The starting design was a 93-residue minibinder set against PurS, a subunit of phosphoribosylformylglycinamidine synthase from Actinomycetota. It sat mainly on two target loops, with its contacts coming from its own strands and loops.

Target sequence: MIFACLVDVQLRPGIADPQGSTIERSAGALGFPGVSGVRVGKSIRFDLEAVDEHAARAEVEDLCAKFLTNPVIETAAISLHAAAE

Starting design: SNLSEEQIEAAFEVMGLSEDDQALFRQFVEELGEEFEVKASIDDFWAEYENYTLILDADANPYALEQLGEDEFVQTDFDSLEELIEYARELVQ

Modelled complex:
């Protein structure tokens, strides 16, 4: 089966986000002073061939732990859907 | 504890590190790689020693995290990888 995978990588609470801070400051300067708490993350999308959803989730979790994230500073939220054909 | 050459090269390509920063990272691994466990992802290098984590980021200043609790960190920022490496040397003394 083919699974459409979305991995949403975000910085953990309490980890500084200089890019988010820059965006927040720029938003204020551009006339959006109500913008605050800007956090920048990564959205990683891919297709995965697996026998079932349980196997797909296990493989994506392993990929996150080994390659897609730094687990000291990041968390990952995984979304999986079987690709309709 | 040490990264393979394949992992290092892959991370260099993704992160777009300058030649000078690549040289400093390799110096870190050679000099301190026995004390620090060096790790990588597609867009980050970091090194762990006791409750310290050193974050090597190509697009931002490098920094160190001292972990005091599960979600409690003290962060020290550096202006360069050279300053981070000096900090690392003092940690392992």

In the binder's loop between its first and second strands, S41 rested on the target's T69, I42 made a backbone hydrogen bond with the target's F67, and D43 formed a salt bridge with the target's K42 while lying near the like-charged E74. The binder's D44, W46 and T53 continued along the target's N70, P71 and V72. At the other target loop, the binder's L65 and F73 lay against I15, and its E70 and D71 engaged R12.

All structures and binding outcomes here are computational predictions, and none has been measured. Each variant was built on the best design so far, called the reference, and compared with it.

The first variant combined S41F and I55M. The loop serine had rested on the target's T69, and the third-strand isoleucine had only grazed the target's N70 and I73. Predicted binding was greatly reduced, and the edits were dropped. No reliable bound arrangement emerged, so there were no new contacts to read. A phenyl ring may have been too bulky for the serine's place, but the methionine could also have been responsible.

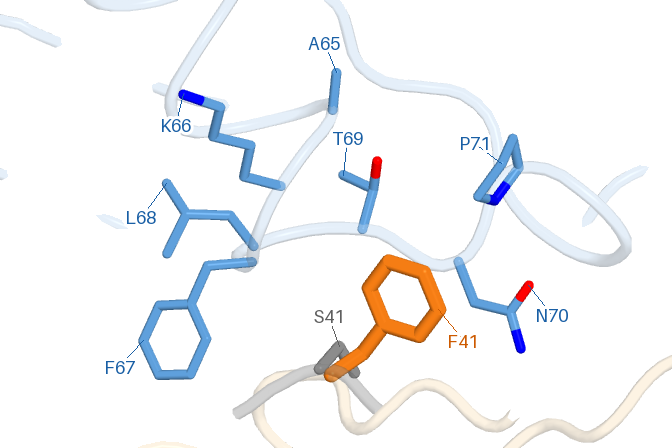
S41F beside the target's A65 to P71, with the old side chain in gray, the new one in orange and target residues in blue. Dashes in these pictures mark polar contacts in a single prediction; the text counts only contacts that most of the models share.

T53L replaced the third-strand threonine that lay against the target's V72. This variant was expected to be a weaker binder and was set aside. It too could not be placed on the target with confidence. Leucine is longer and lacks threonine's branch next to the backbone, a feature that suits strands, so it may have fitted this spot less well.

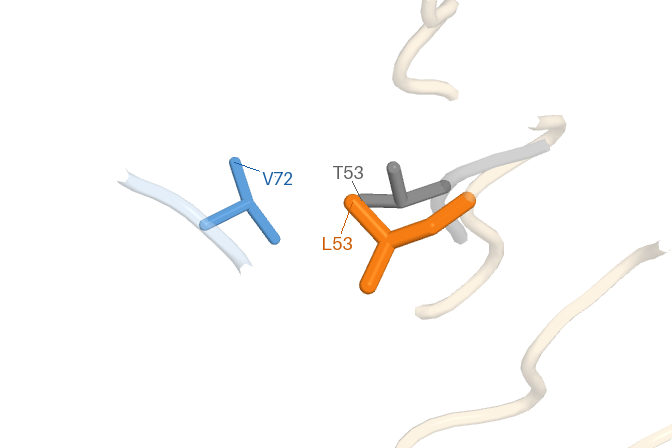
T53L with the target's V72.

M15Q and W46Y came together. The methionine, in the first helix, had no lasting target contact, while the second-strand tryptophan covered the target's N70 and P71. Predicted binding improved, and the pair became part of the reference. Y46 kept the tryptophan's partners and also reached the target's V72. The binder's A10 and V14 settled onto the target's F67 and its S41 met N70, although its L65 left I15. A smaller ring may have let the binder sit closer, but neither edit was tried alone, so the credit cannot be assigned.

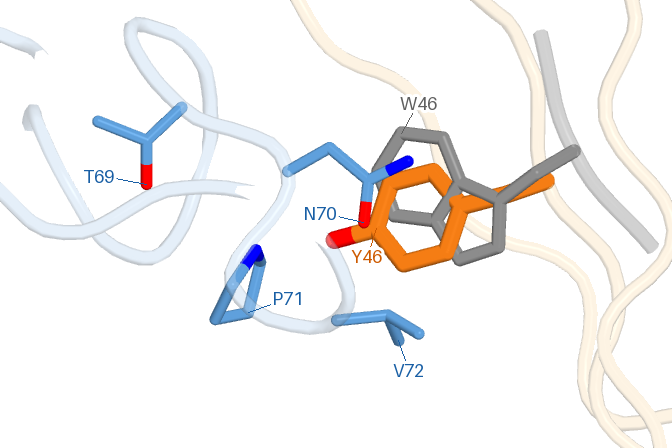
W46Y with the target's T69, N70, P71 and V72.

F25N changed a phenylalanine in the second helix that made no steady contact with the target. The result was expected to be a stronger binder, and the edit was kept. The asparagine made no steady contact either. Elsewhere, the binder's F73 picked up the target's G14, while S41 lost the target's N70 and Y46 lost V72. These shifts do not explain the gain, which may have come indirectly through the binder's fold.

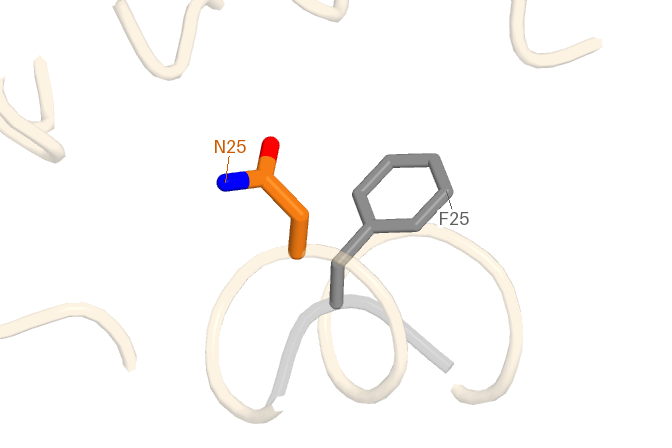
F25N, with no target residue close enough to be drawn.

In the fourth strand, P62V replaced a proline that also had no regular partner on the target. Predicted binding was essentially unchanged, so the reference kept its proline. Valine likewise stayed clear of the target. It usually suits a strand better than proline does, but any such advantage did not show in the predicted binding.

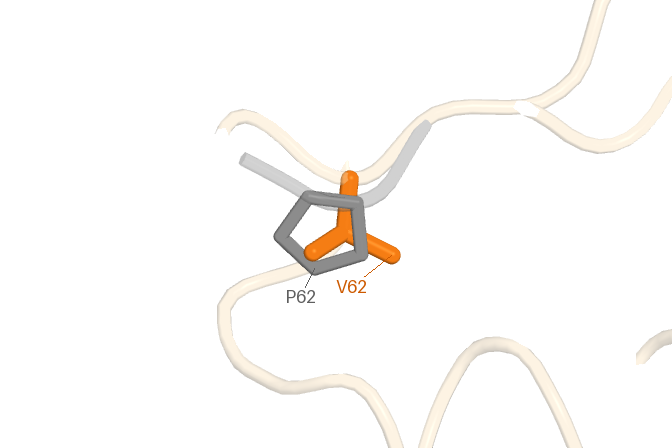
P62V, with no target residue near enough to show.

Y46T exchanged the tyrosine lying on the target's N70 for threonine. Predicted binding fell sharply, and the tyrosine stayed. Threonine hardly reached N70. The binder's D44 also lost its hydrogen bond and packing with that residue, and S41 came off the target's T69. A broad aromatic ring probably covers this part of the target loop and steadies the neighbouring contacts in a way a short side chain cannot.

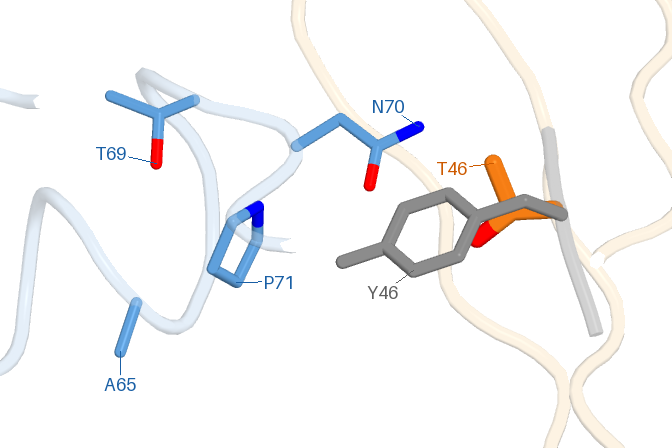
Y46T with the target's A65, T69, N70 and P71.

A11D put an aspartate in the first helix, where alanine had just brushed the target's F67. The variant was expected to bind more weakly and was not kept. The aspartate still only brushed F67, but the binder's V14 lost its hold on that ring. A new hydrogen bond from the binder's Q7 to the target's K66 backbone, and contact between S41 and the target's N70, did not make up the difference. A charge beside a hydrophobic patch is a likely cost, as is aspartate's poorer fit in a helix.

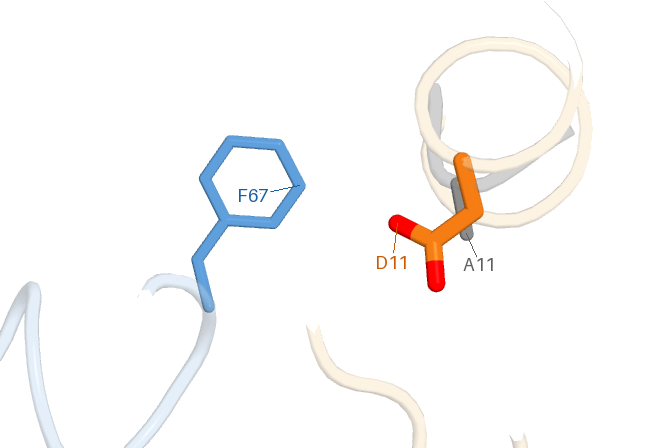
A11D with the target's F67.

I42F altered the loop isoleucine that nestled against the target's K42, F67 and L68 and hydrogen-bonded to F67 through its backbone. A much weaker binder was predicted, and I42 was retained. Phenylalanine preserved all of those contacts and even reached the target's I44. However, the binder's A10 no longer touched F67, and its D44 stopped packing on the target's N70. The larger ring may have wedged the surfaces apart, gaining contact locally at the expense of the surrounding fit.

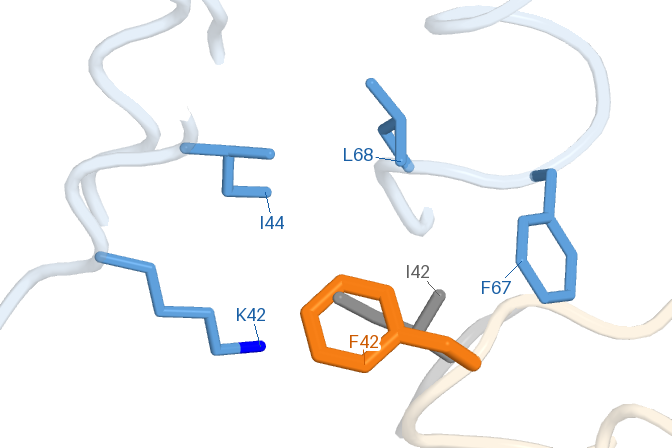
I42F among the target's K42, I44, F67 and L68.

Another variant paired A40E with S41R. The alanine, in the first strand, had lightly touched the target's K66 and F67, and the serine had sat on T69. Predicted binding was greatly reduced, and neither edit was carried forward. E40 remained at the margin, whereas R41 hydrogen-bonded to the backbone of the target's A65, K66 and T69 and lay along K66, F67, T69 and N70. Meanwhile, the binder's A10 lost the target's F67 and its I42 lost K42. The long side chains may have displaced the loop despite the new bonds, though their separate effects are unknown.

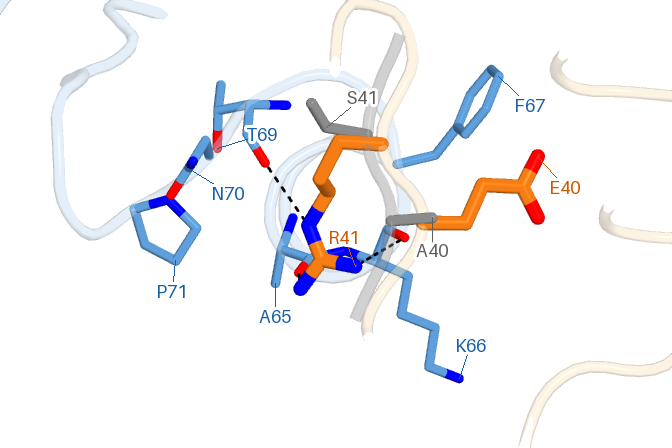
S41R and A40E with the target's A65, K66, F67, T69, N70 and P71.

S41E changed that serine alone, again starting from its contact with the target's T69. This was expected to be a weaker binder, so serine remained. Glutamate spread across the target's F67, T69 and N70, but brought its negative charge close to E74. Repulsion may have contributed here. Since the phenylalanine and arginine variants also lost ground, albeit with second edits, limited room is a plausible common explanation.

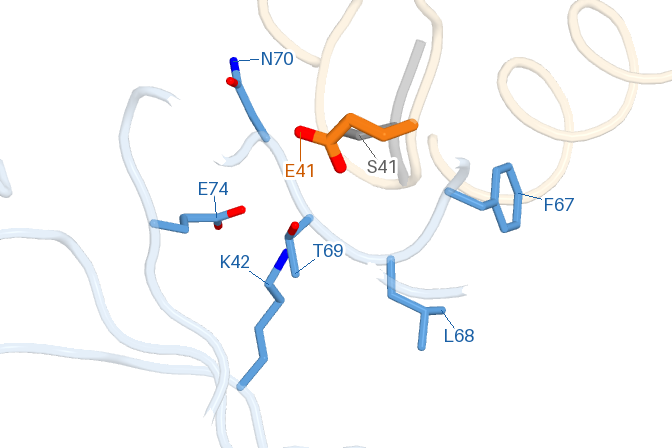
S41E with the target's K42, F67, L68, T69, N70 and E74.

V14T modified the first-helix valine that leaned on the target's F67. Predicted binding declined, and the edit was discarded. Threonine, which has nearly the same shape, still leaned on F67. The likely difference was chemical, since a hydroxyl in place of a methyl group makes a poorer partner for a nonpolar ring.

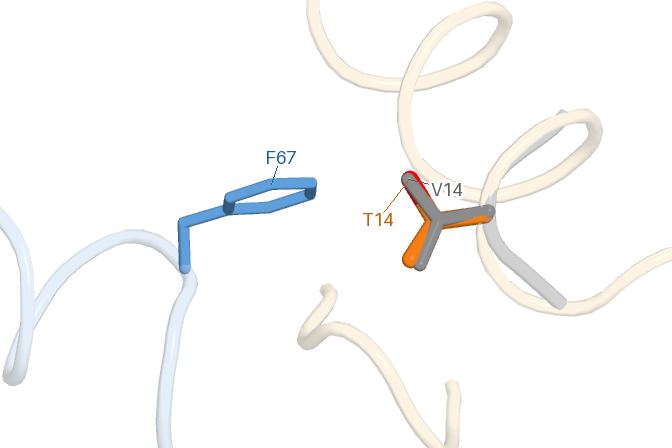
V14T with the target's F67.

A40G removed the methyl group from the alanine that skimmed the target's K66 and F67. The prediction was for weaker binding, and alanine was kept. Glycine skimmed the same residues, so the contacts offer no explanation. Its flexibility may have loosened the backbone leading into the binding loop.

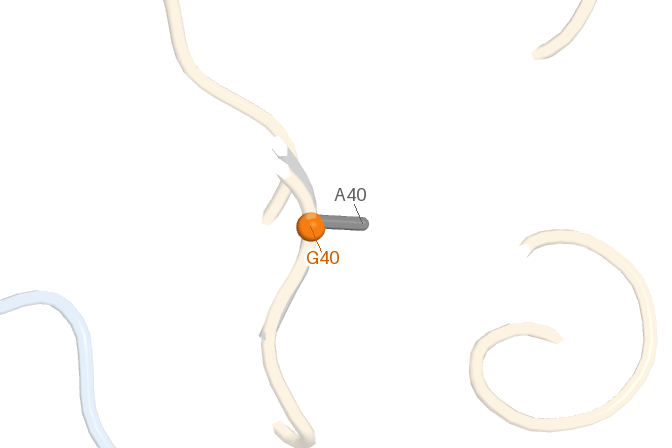
A40G, with no target residue close enough to be drawn.

Q67M replaced a fourth-strand glutamine that had slight contact with the target's R12. Predicted binding was reduced, leaving the reference as it was. Methionine grazed the target's V72 instead. The binder's E48 lost its contact with V72, and its E70 lost a backbone hydrogen bond with the target's R12. The polar glutamine may have helped hold this edge of the interface in position.

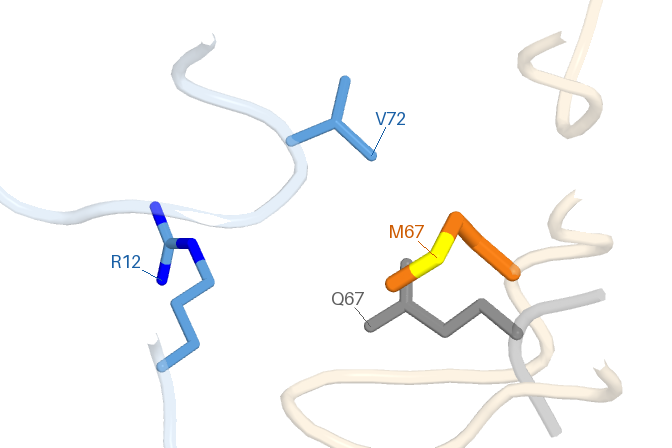
Q67M with the target's R12 and V72.

Y46Q and Q75F were made together. The tyrosine had covered the target's N70, and the fifth-strand glutamine had only fleetingly met the target's A16. This variant was expected to be a far weaker binder and was abandoned. It gave no dependable model of the complex. Loss of the aromatic ring would fit the result for Y46T, but a contribution from Q75F cannot be excluded.

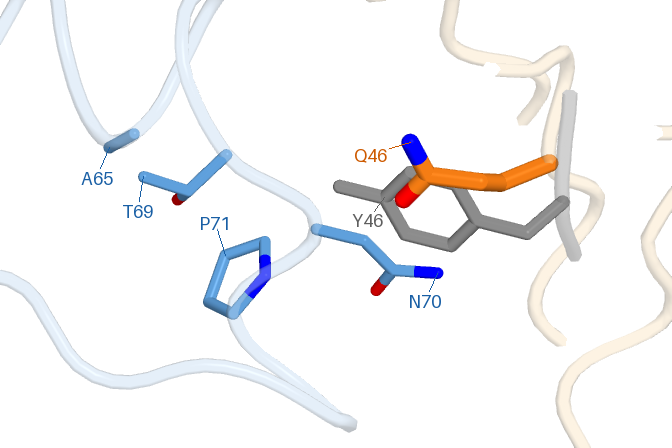
Y46Q with the target's A65, T69, N70 and P71.

T53S trimmed a methyl group from the threonine on the target's V72. Predicted binding weakened, and threonine stayed in place. Serine still touched V72, and the binder's Y46 now did too, but the backbone hydrogen bond between the binder's E70 and the target's R12 disappeared. With both the longer leucine and the smaller serine faring worse, threonine's compact, branched shape appears to be what suits this position.

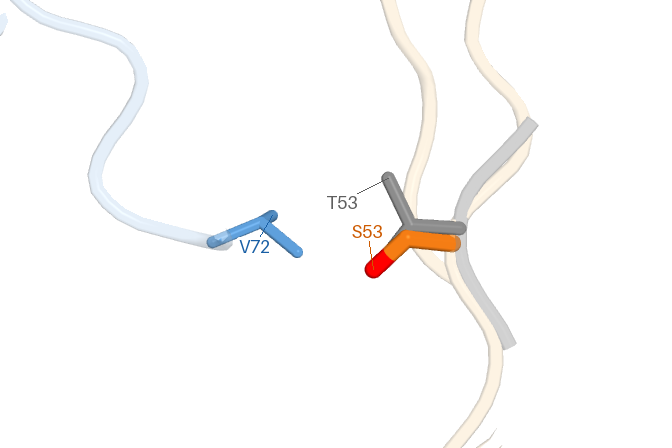
T53S with the target's V72.

E48L swapped out the second-strand glutamate that rested on the target's V72. A stronger binder was predicted, and the edit joined the reference. Leucine made only glancing contact with V72, so tighter packing does not account for the gain. Removing a charge from beside a nonpolar residue may have helped, as may leucine's greater preference for strands.

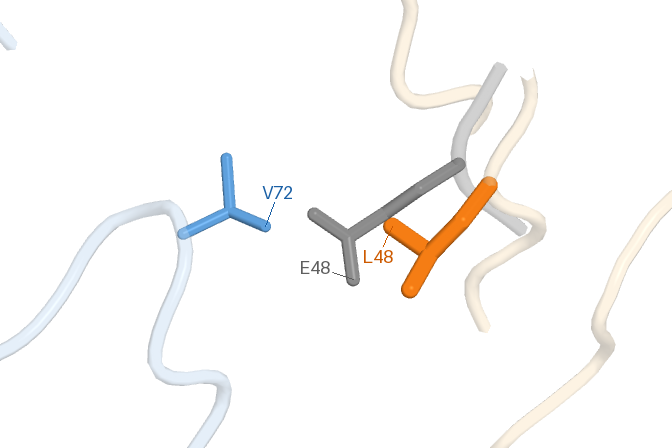
E48L with the target's V72.

D71N neutralised a loop aspartate that, in this reference, lay against the target's P13. Predicted binding held about level, and the edit was not adopted. Asparagine lay against P13 in the same way. The starting design's salt bridge from D71 to the target's R12 was already absent in the reference, which may be why the charge mattered little.

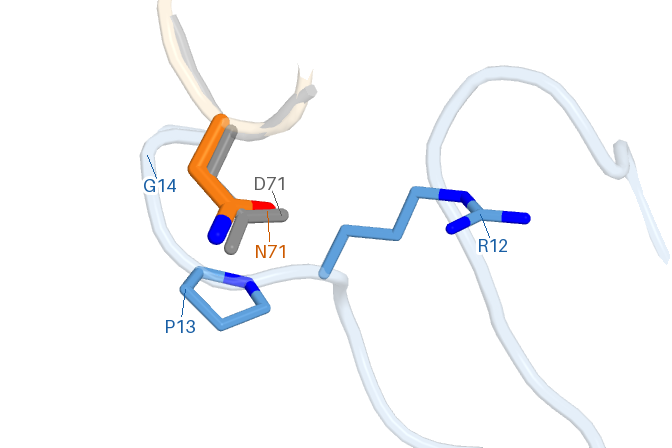
D71N with the target's R12, P13 and G14.

A40P placed proline at the alanine bordering the target's K66 and F67. Predicted binding dropped steeply, and the edit was rejected. Proline bordered the same residues, and the binder's D71 regained its salt bridge with the target's R12. However, A10 came away from the target's F67, and D44 no longer packed on N70. Proline restricts the backbone and cannot donate a backbone hydrogen bond. Together with the glycine result, this suggests that position 40 matters through the shape it gives the adjoining loop.

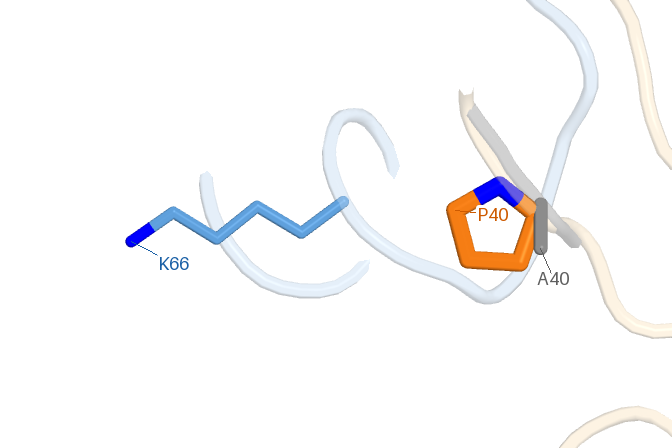
A40P with the target's K66.

The best design overall was the E48L variant, which carried M15Q, F25N, W46Y and E48L. It was expected to be a much stronger binder than the starting design, and its interface was modelled with confidence.

Final design: SNLSEEQIEAAFEVQGLSEDDQALNRQFVEELGEEFEVKASIDDFYALYENYTLILDADANPYALEQLGEDEFVQTDFDSLEELIEYARELVQ

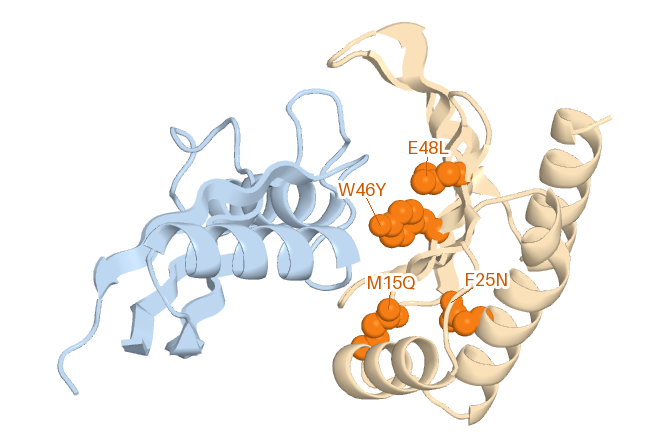
The whole final complex, with the target in pale blue, the binder in pale orange and the side chains that differ from the start as orange spheres.

The predictions favor a binder that closely follows the target from F67 to V72. Around the target's F67, they favor modest nonpolar side chains: A10, V14 and I42, with I42 also making a backbone hydrogen bond. They favor alanine at binder positions 11 and 40 and a small serine at 41, against the target's T69. Further along, the preferred arrangement has D44 hydrogen-bonding to the target's N70, an aromatic Y46 over N70 and P71, a branched T53 on V72, and leucine rather than glutamate at 48.

The modelled interface also includes the salt bridge from the binder's D43 to the target's K42, L65 and F73 on the target's I15, and E70's backbone hydrogen bond with R12, though those binder positions were never edited. Glutamine was preferred to methionine at 67, while 71 accepted either aspartate or asparagine.

The predictions argue against extra bulk at 41 or 42, glycine or proline at 40, polar replacements at 11 or 14, and removing the ring at 46. On this target, they favor preserving the fit of the whole loop over giving any one side chain more to touch.